The binder covers a stretch of strands, helices and loops on a RimJ/RimL family N-acetyltransferase from Rhizobium rhizoryzae, a surface where hydrophobic patches lie beside charged residues. This 74-residue minibinder pairs a short strand with the target's backbone and rests three helices against the protein. No design here has been made or tested; structures and binding effects alike are computed.

Target sequence: MSMIAEPEVFRFLAGRPLNEKEAWSRLLMYMGHWSAYGYGFFAVFDRATGDYLGETGLAQFRRGIGSAFDDLDEAGWVFTRRAHGRGIAYEAASAVHVWYEQRWPKPTYCLVPAENPPSFRLADKLGYRKREDIQVMDDVTLMERDHS

Starting binder: MFYIVNFFGLLLAALFGNPEVMKELRQKFKKFMKKLPKGEEFDEEEEEEFEKLFSEFMKELQELVKKYEEKKKQ

Here is the predicted structure of the unmutated complex.
Amino acid sequence: MSMIAEPEVFRFLAGRPLNEKEAWSRLLMYMGHWSAYGYGFFAVFDRATGDYLGETGLAQFRRGIGSAFDDLDEAGWVFTRRAHGRGIAYEAASAVHVWYEQRWPKPTYCLVPAENPPSFRLADKLGYRKREDIQVMDDVTLMERDHS
Amino acid sequence: MFYIVNFFGLLLAALFGNPEVMKELRQKFKKFMKKLPKGEEFDEEEEEEFEKLFSEFMKELQELVKKYEEKKKQ
Repeated sequence: MSMIAEPEVFRFLAGRPLNEKEAWSRLLMYMGHWSAYGYGFFAVFDRATGDYLGETGLAQFRRGIGSAFDDLDEAGWVFTRRAHGRGIAYEAASAVHVWYEQRWPKPTYCLVPAENPPSFRLADKLGYRKREDIQVMDDVTLMERDHS
Repeated sequence: MFYIVNFFGLLLAALFGNPEVMKELRQKFKKFMKKLPKGEEFDEEEEEEFEKLFSEFMKELQELVKKYEEKKKQ
């Protein structure tokens, strides 16, 4: 089964468990990104139960893709199975992108593993387009969204 | 149905507002990590258990943030 988000970019919910060091470092990076940049990842919670449903946001991951993309923010998302099939991922990610664009009207990108159809569908709905002319790493597709 | 929170920014603000937040965060994080299934790959049942445990962890952190946000206003 393909994961929604790449493990290195994120995560607490991928198919590969992070060790304690990796998980702790990721938590601190998420917190620090808000301090350093004034934006980052948002968490999504169920209003009735308080359950965590997922997270989505934009961040500087400094992947070294190339000068055209090094200063752009990378969009990411991961949602629990409880959140699937309810339109939550699109509504949350869309709201975050609108919030981001109003403050930083510039293109963004995302990286989607080749065997992750749900993430391709979500990225497409958000306005991302594949950049097949750019190779980032094996089995990962770069997708780019123009600001509006 | 759901709500979106700049949770990680709020958690950082709580940390700077009260020295005990880091201690509590660290303790909750260790408790969460100890409960996780062992191994390099999770089967479907282990992934469901991971999601449950992670949701509990995030709820605890959200309550931690709320606790220190309220104290900060005094």

Each round mutates the template, meaning the best binder so far.

Q: Binder Met33, in the second helix, rests against target Glu20 and Ala23. Does leucine in place of Met33 damage binding?

A: It does; predicted binding suffers. Leucine keeps Glu20 but loses Ala23, probably because its branched side chain has less reach. The template stands.

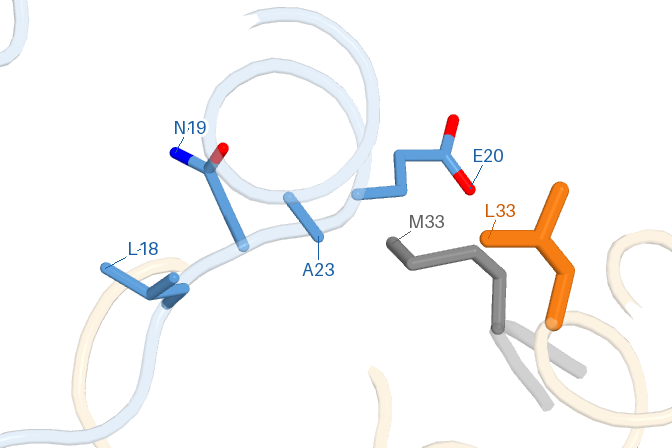
Leucine (orange) in place of Met33 (gray), with target Glu20 and Ala23 (blue). Each close-up shows one of several predicted models, with close polar atoms joined by dashes; only those that persist from model to model count as bonds in the text.

Q: Imagine valine in place of Phe2, a strand residue lying against target Val44, Ile88 and Glu91. How would affinity compare?

A: Computed affinity is lower, so phenylalanine stays. Valine touches the same residues, leaving the drop unexplained, though it may fill the site less fully.

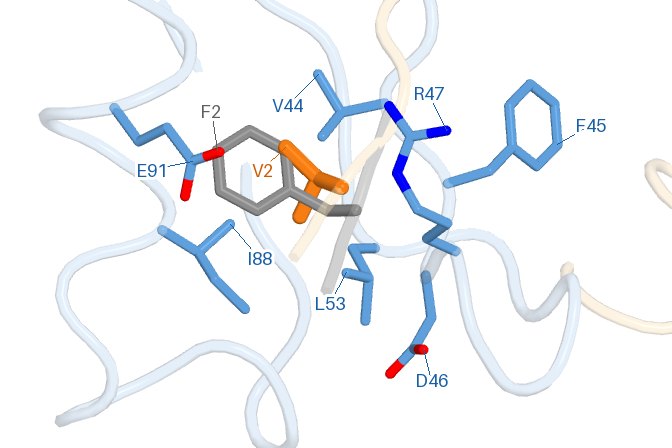
Valine in place of Phe2, beside target Val44, Ile88 and Glu91.

Q: Binder Tyr3 lies along target Phe45, Asp46 and Arg47, while binder Glu51, in the third helix, forms a salt bridge with target Arg81. Does phenylalanine in place of Tyr3, with lysine in place of Glu51, improve binding?

A: No, the prediction is far worse, and the binder cannot be placed reliably. Lysine may repel Arg81, but the two effects are not separated. Neither is kept.

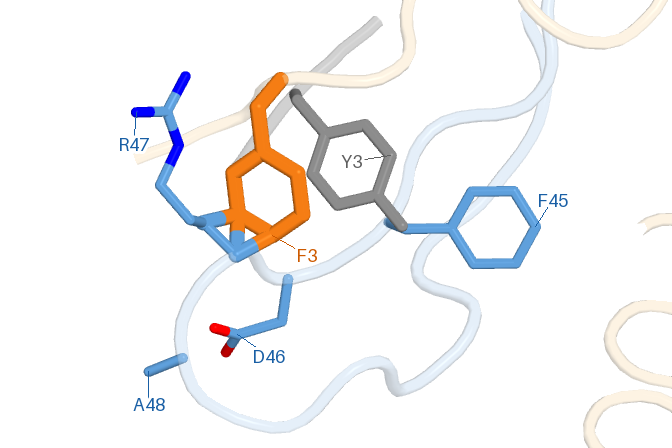
Phenylalanine in place of Tyr3, with target Phe45, Asp46 and Arg47.

Q: Binder Met1 makes a backbone hydrogen bond with target Arg47. Does valine in place of Met1 harm binding?

A: It doesn't; modelled binding is stable, and the template is unchanged. The bond survives, presumably because it needs no particular side chain.

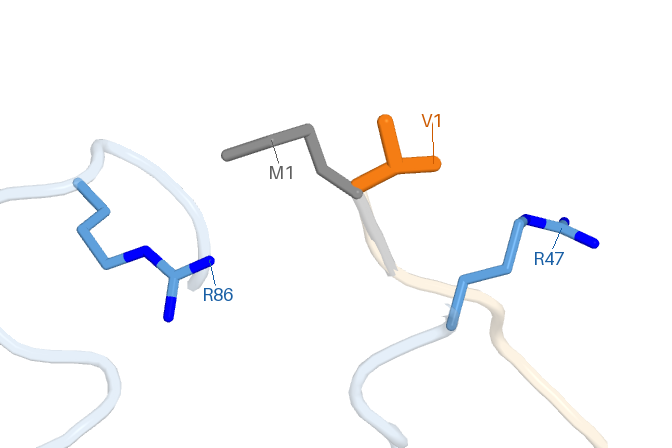
Valine in place of Met1, near target Arg47 and Arg86.

Q: Picture asparagine in place of Leu25, which meets target Trp24 and Leu27 from the second helix. What happens to affinity?

A: Predicted affinity falls sharply, and no dependable bound arrangement emerges. A polar amide probably suits this greasy patch poorly. Leucine remains.

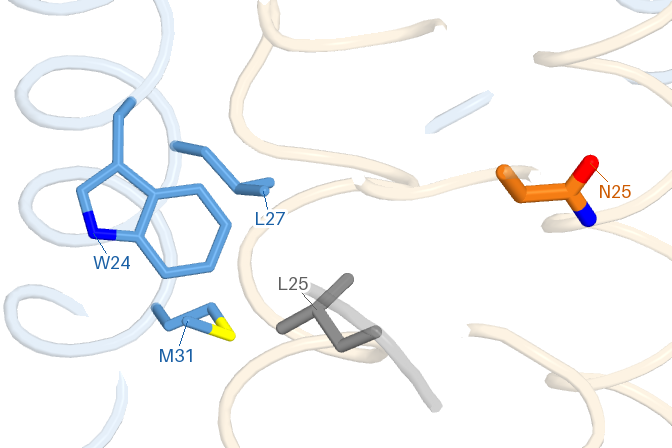
Asparagine in place of Leu25, overlaid on the template's pose, with target Trp24, Leu27 and Met31.

Q: Does aspartate in place of Met1, whose backbone bonds to target Arg47, improve binding?

A: Yes, predicted binding improves. Aspartate keeps that bond and adds a salt bridge to target Arg86, a plausible source of the gain. This design becomes the template.

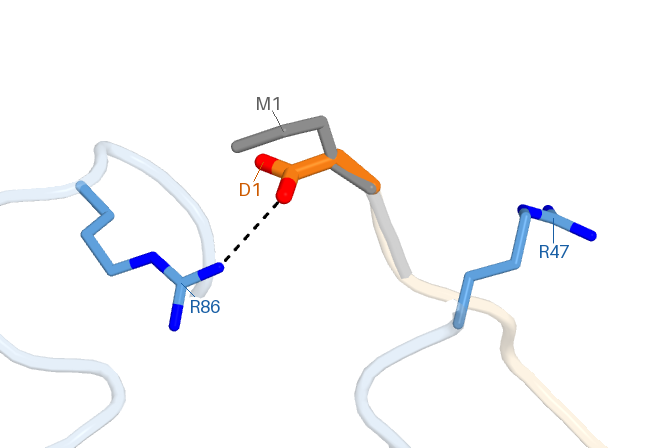
Aspartate in place of Met1, near target Arg47 and Arg86.

Q: Binder Leu25 leans on target Trp24, and binder Glu48, in the third helix, grazes target Arg81. Does valine in place of Leu25, with tryptophan in place of Glu48, damage binding?

A: It does; computed binding suffers badly, and both are dropped. Valine still meets Trp24 and tryptophan settles against Arg81, so the contacts do not explain so large a loss.

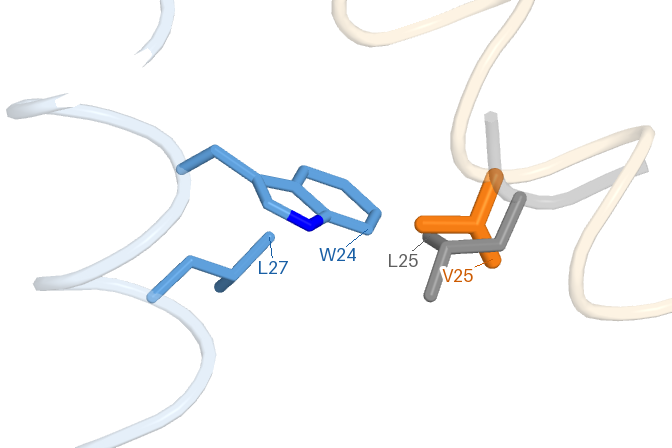
Valine in place of Leu25, beside target Trp24 and Leu27.

Q: Suppose the only change is phenylalanine in place of Met33, which touches target Glu20 and Ala23. How would affinity compare?

A: Expected affinity is comparable, so methionine stays. The ring holds both contacts and adds target Asn19. Retaining Ala23 may be what separates it from leucine.

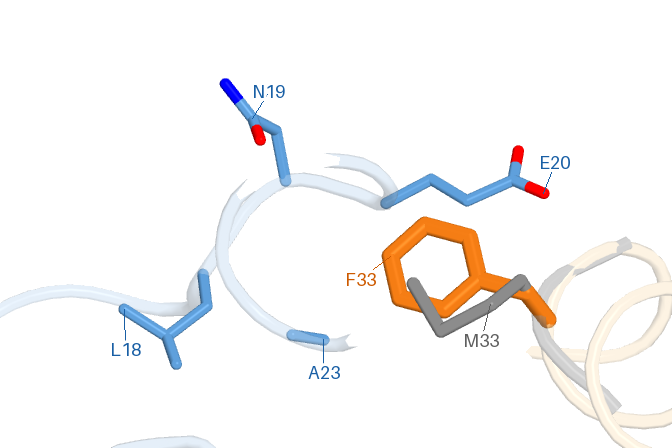
Phenylalanine in place of Met33, with target Asn19, Glu20 and Ala23.

Q: Binder Phe29, in the second helix, spans target Glu20, Ala23 and Trp24. Binder Gln62, in the third, touches target Phe45 and hydrogen-bonds to the backbone of target Gly50. Does isoleucine in place of Phe29, with glutamate in place of Gln62, help?

A: No, predicted binding is much worse, and the template holds. Isoleucine reaches only Trp24, and glutamate, lacking glutamine's hydrogen-bond donor, loses Gly50. Either loss could be responsible.

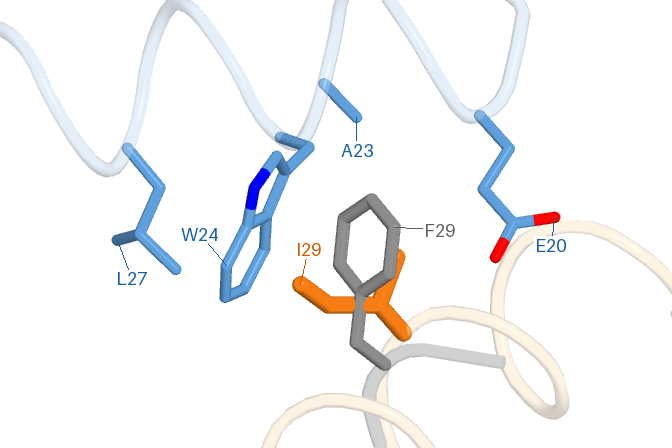
Isoleucine in place of Phe29, facing target Glu20, Ala23 and Trp24.

Q: Does lysine in place of Glu48, which only brushes target Arg81, weaken binding?

A: It doesn't; modelled binding holds steady. Lysine makes equally faint contact, which probably explains why reversing the charge matters little. It is not carried forward.

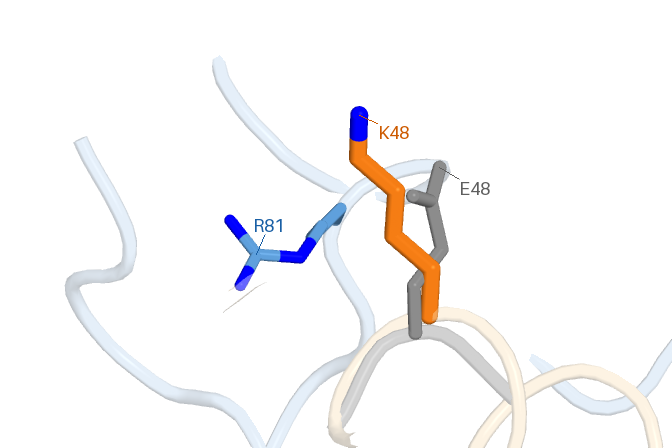
Lysine in place of Glu48, near target Arg81.

Q: Binder Met33 touches target Glu20 and Ala23, and binder Lys59, in the third helix, forms a salt bridge with target Asp51. Imagine phenylalanine in place of Met33 and glutamate in place of Lys59. How would affinity compare?

A: Predicted affinity is roughly unchanged, and the template stays. The ring adds target Phe10 and Asn19. Glutamate sits near the like-charged Asp51 but pairs with target Arg82, so gains and losses may cancel.

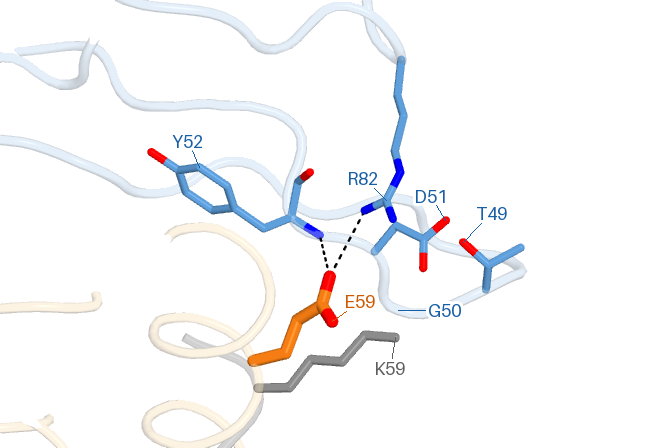
Glutamate in place of Lys59, with target Asp51, Tyr52 and Arg82.

Q: In the binder's strand, Ile4 nestles against target Phe42 and Ala92; in its third helix, Phe50 has no consistent partner. Does tyrosine in place of Ile4, with glutamate in place of Phe50, improve binding?

A: No, computed binding is far worse, and both are discarded. Tyrosine adds target Val44 and Ala95, and glutamate skims target Val9, but binder Phe8 loses target Leu27, Tyr30 and Met31. The pair may displace the first helix.

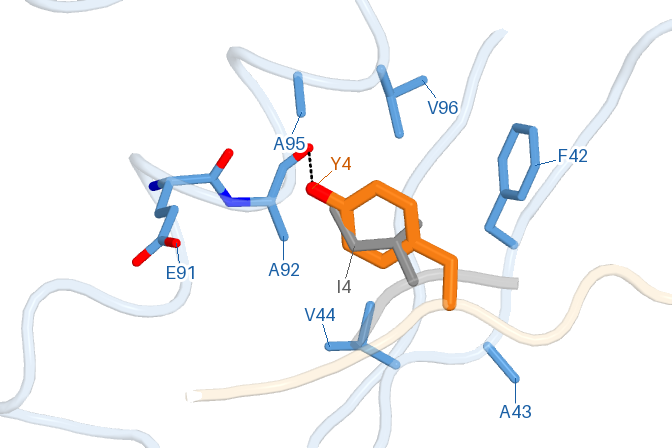
Tyrosine in place of Ile4, among target Phe42, Val44, Ala92 and Ala95.

Q: Does glutamate in place of Tyr3, which lies along target Phe45, Asp46 and Arg47, damage binding?

A: It doesn't; predicted binding improves, giving a new template. Glutamate retains its contact and backbone bond with Phe45 but loses the other two. Attraction to nearby Arg47 may help, although no salt bridge appears in this round.

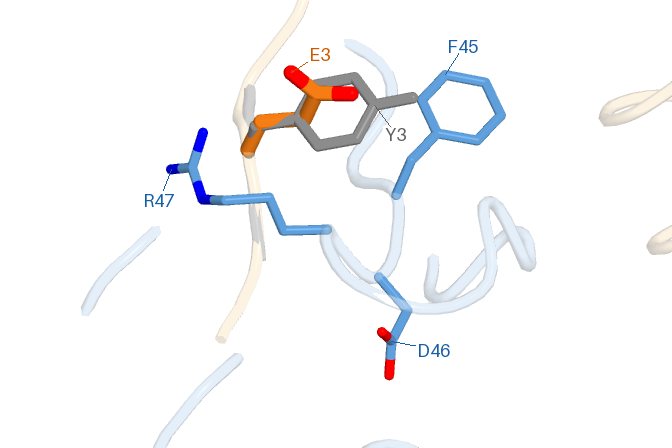
Glutamate in place of Tyr3, with target Phe45, Asp46 and Arg47.

Q: Binder Ile4 meets target Phe42 and Ala92, and binder Lys59 pairs with target Asp51. With alanine in place of Ile4 and serine in place of Lys59, how would affinity compare?

A: Expected affinity is far lower, so neither is kept. Alanine falls short of Ala92, and serine loses the salt bridge. Since an earlier pair replaces Lys59 without penalty, the shortened strand residue is the likelier cause, though it is not isolated.

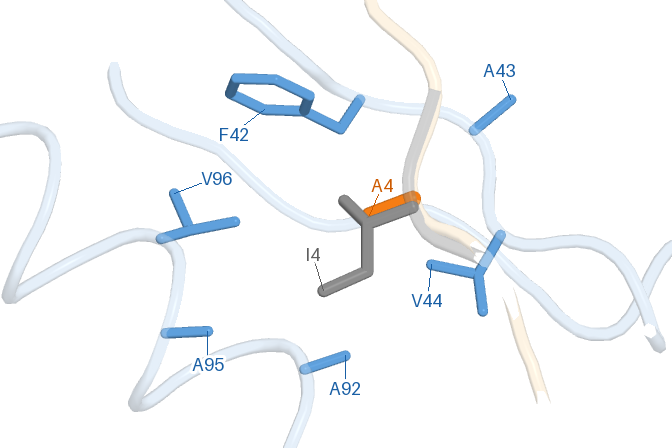
Alanine in place of Ile4, near target Phe42 and Ala92.

Q: Binder Leu12, in the first helix, touches target Met31 and Ser35; binder Phe54, in the third, touches target Pro7, Phe10 and Tyr52. Does alanine in place of Leu12, with methionine in place of Phe54, improve binding?

A: Yes, modelled binding improves, and both enter the template. Alanine keeps only Met31 and methionine only Tyr52, but binder Phe16 now reaches target Met31 and Gly32. Less bulk may let the binder settle better; neither mutation can be credited alone.

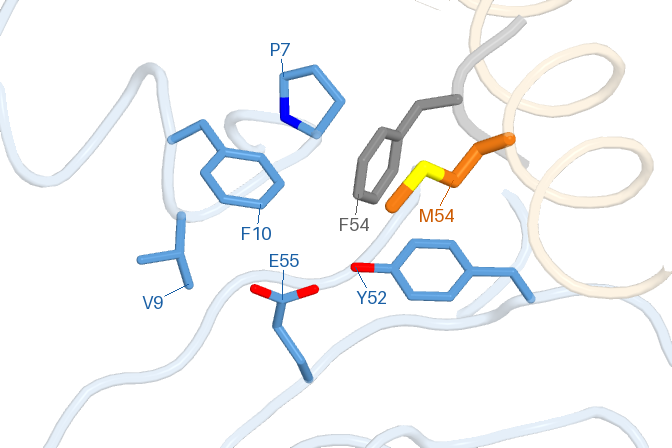
Methionine in place of Phe54, with target Pro7, Phe10 and Tyr52.

Q: Binder Met33 meets target Glu20 and Ala23, while binder Ser55 touches target Asp51 and bonds to the backbone of target Tyr52. Does tyrosine in place of Met33, with threonine in place of Ser55, hurt binding?

A: It doesn't; predicted binding is stable, and the template stands. Tyrosine adds hydrogen bonds to the target backbone at Leu18 and Glu20, and threonine preserves serine's contacts. Reduced packing against target Arg81 and Arg82 may offset any gain.

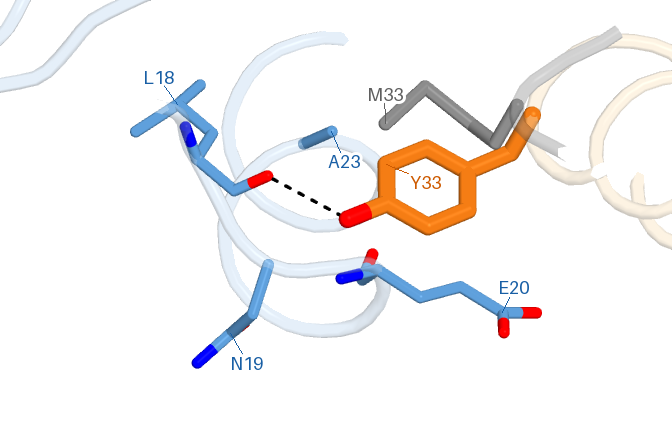
Tyrosine in place of Met33, beside target Leu18, Asn19, Glu20 and Ala23.

Q: Imagine tyrosine in place of Phe50, which makes no lasting contact with the target. How would affinity compare?

A: Computed affinity is about the same, so phenylalanine remains. Tyrosine also finds no regular partner, which probably leaves its hydroxyl little to contribute.

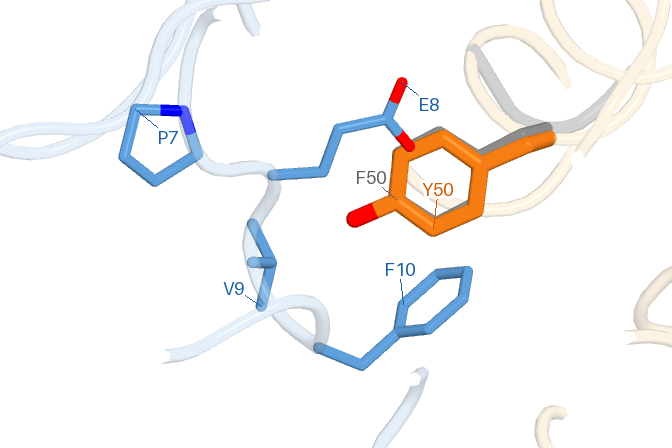
Tyrosine in place of Phe50, near target Pro7, Glu8, Val9 and Phe10.

The best design carries aspartate in place of Met1, glutamate in place of Tyr3, alanine in place of Leu12 and methionine in place of Phe54. It is predicted to bind far better than the starting binder, with a confidently modelled interface.

Final binder: DFEIVNFFGLLAAALFGNPEVMKELRQKFKKFMKKLPKGEEFDEEEEEEFEKLMSEFMKELQELVKKYEEKKKQ

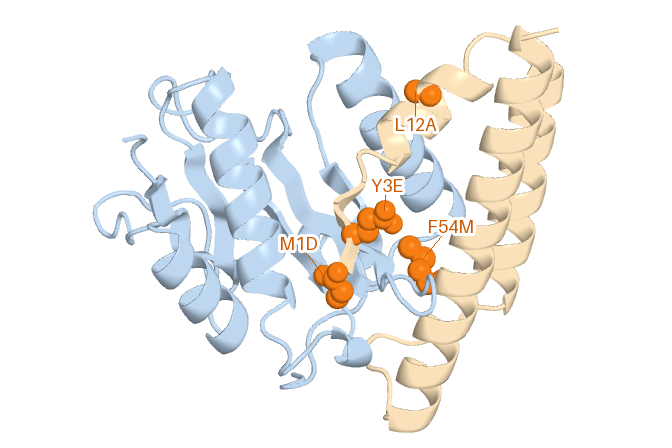
The final complex, with the target pale blue, the binder pale orange and the mutated side chains as orange spheres.

For this target, the predictions favor a binder strand bonded to the backbone of target Ala43, Phe45 and Arg47, with a large hydrophobic side chain at binder position 2 and probably a medium one at 4. Acids suit binder positions 1 and 3: in the final model Glu3 pairs with target Arg47, although the bridge from Asp1 to target Arg86 is absent.

Among the binder's helices, hydrophobic Phe8, Leu25 and Phe29 cover the target around Trp24 and Met31, position 33 seems to need enough reach for target Ala23, and acidic Glu51 faces target Arg81 and Arg82. Alanine at binder position 12 and methionine at 54 are favored together. The predictions argue against valine at 2, asparagine at 25 and leucine at 33. Less certainly, because the evidence comes from paired mutations, they also discourage resizing binder Ile4, shrinking Phe29 or reversing the charge of Glu51.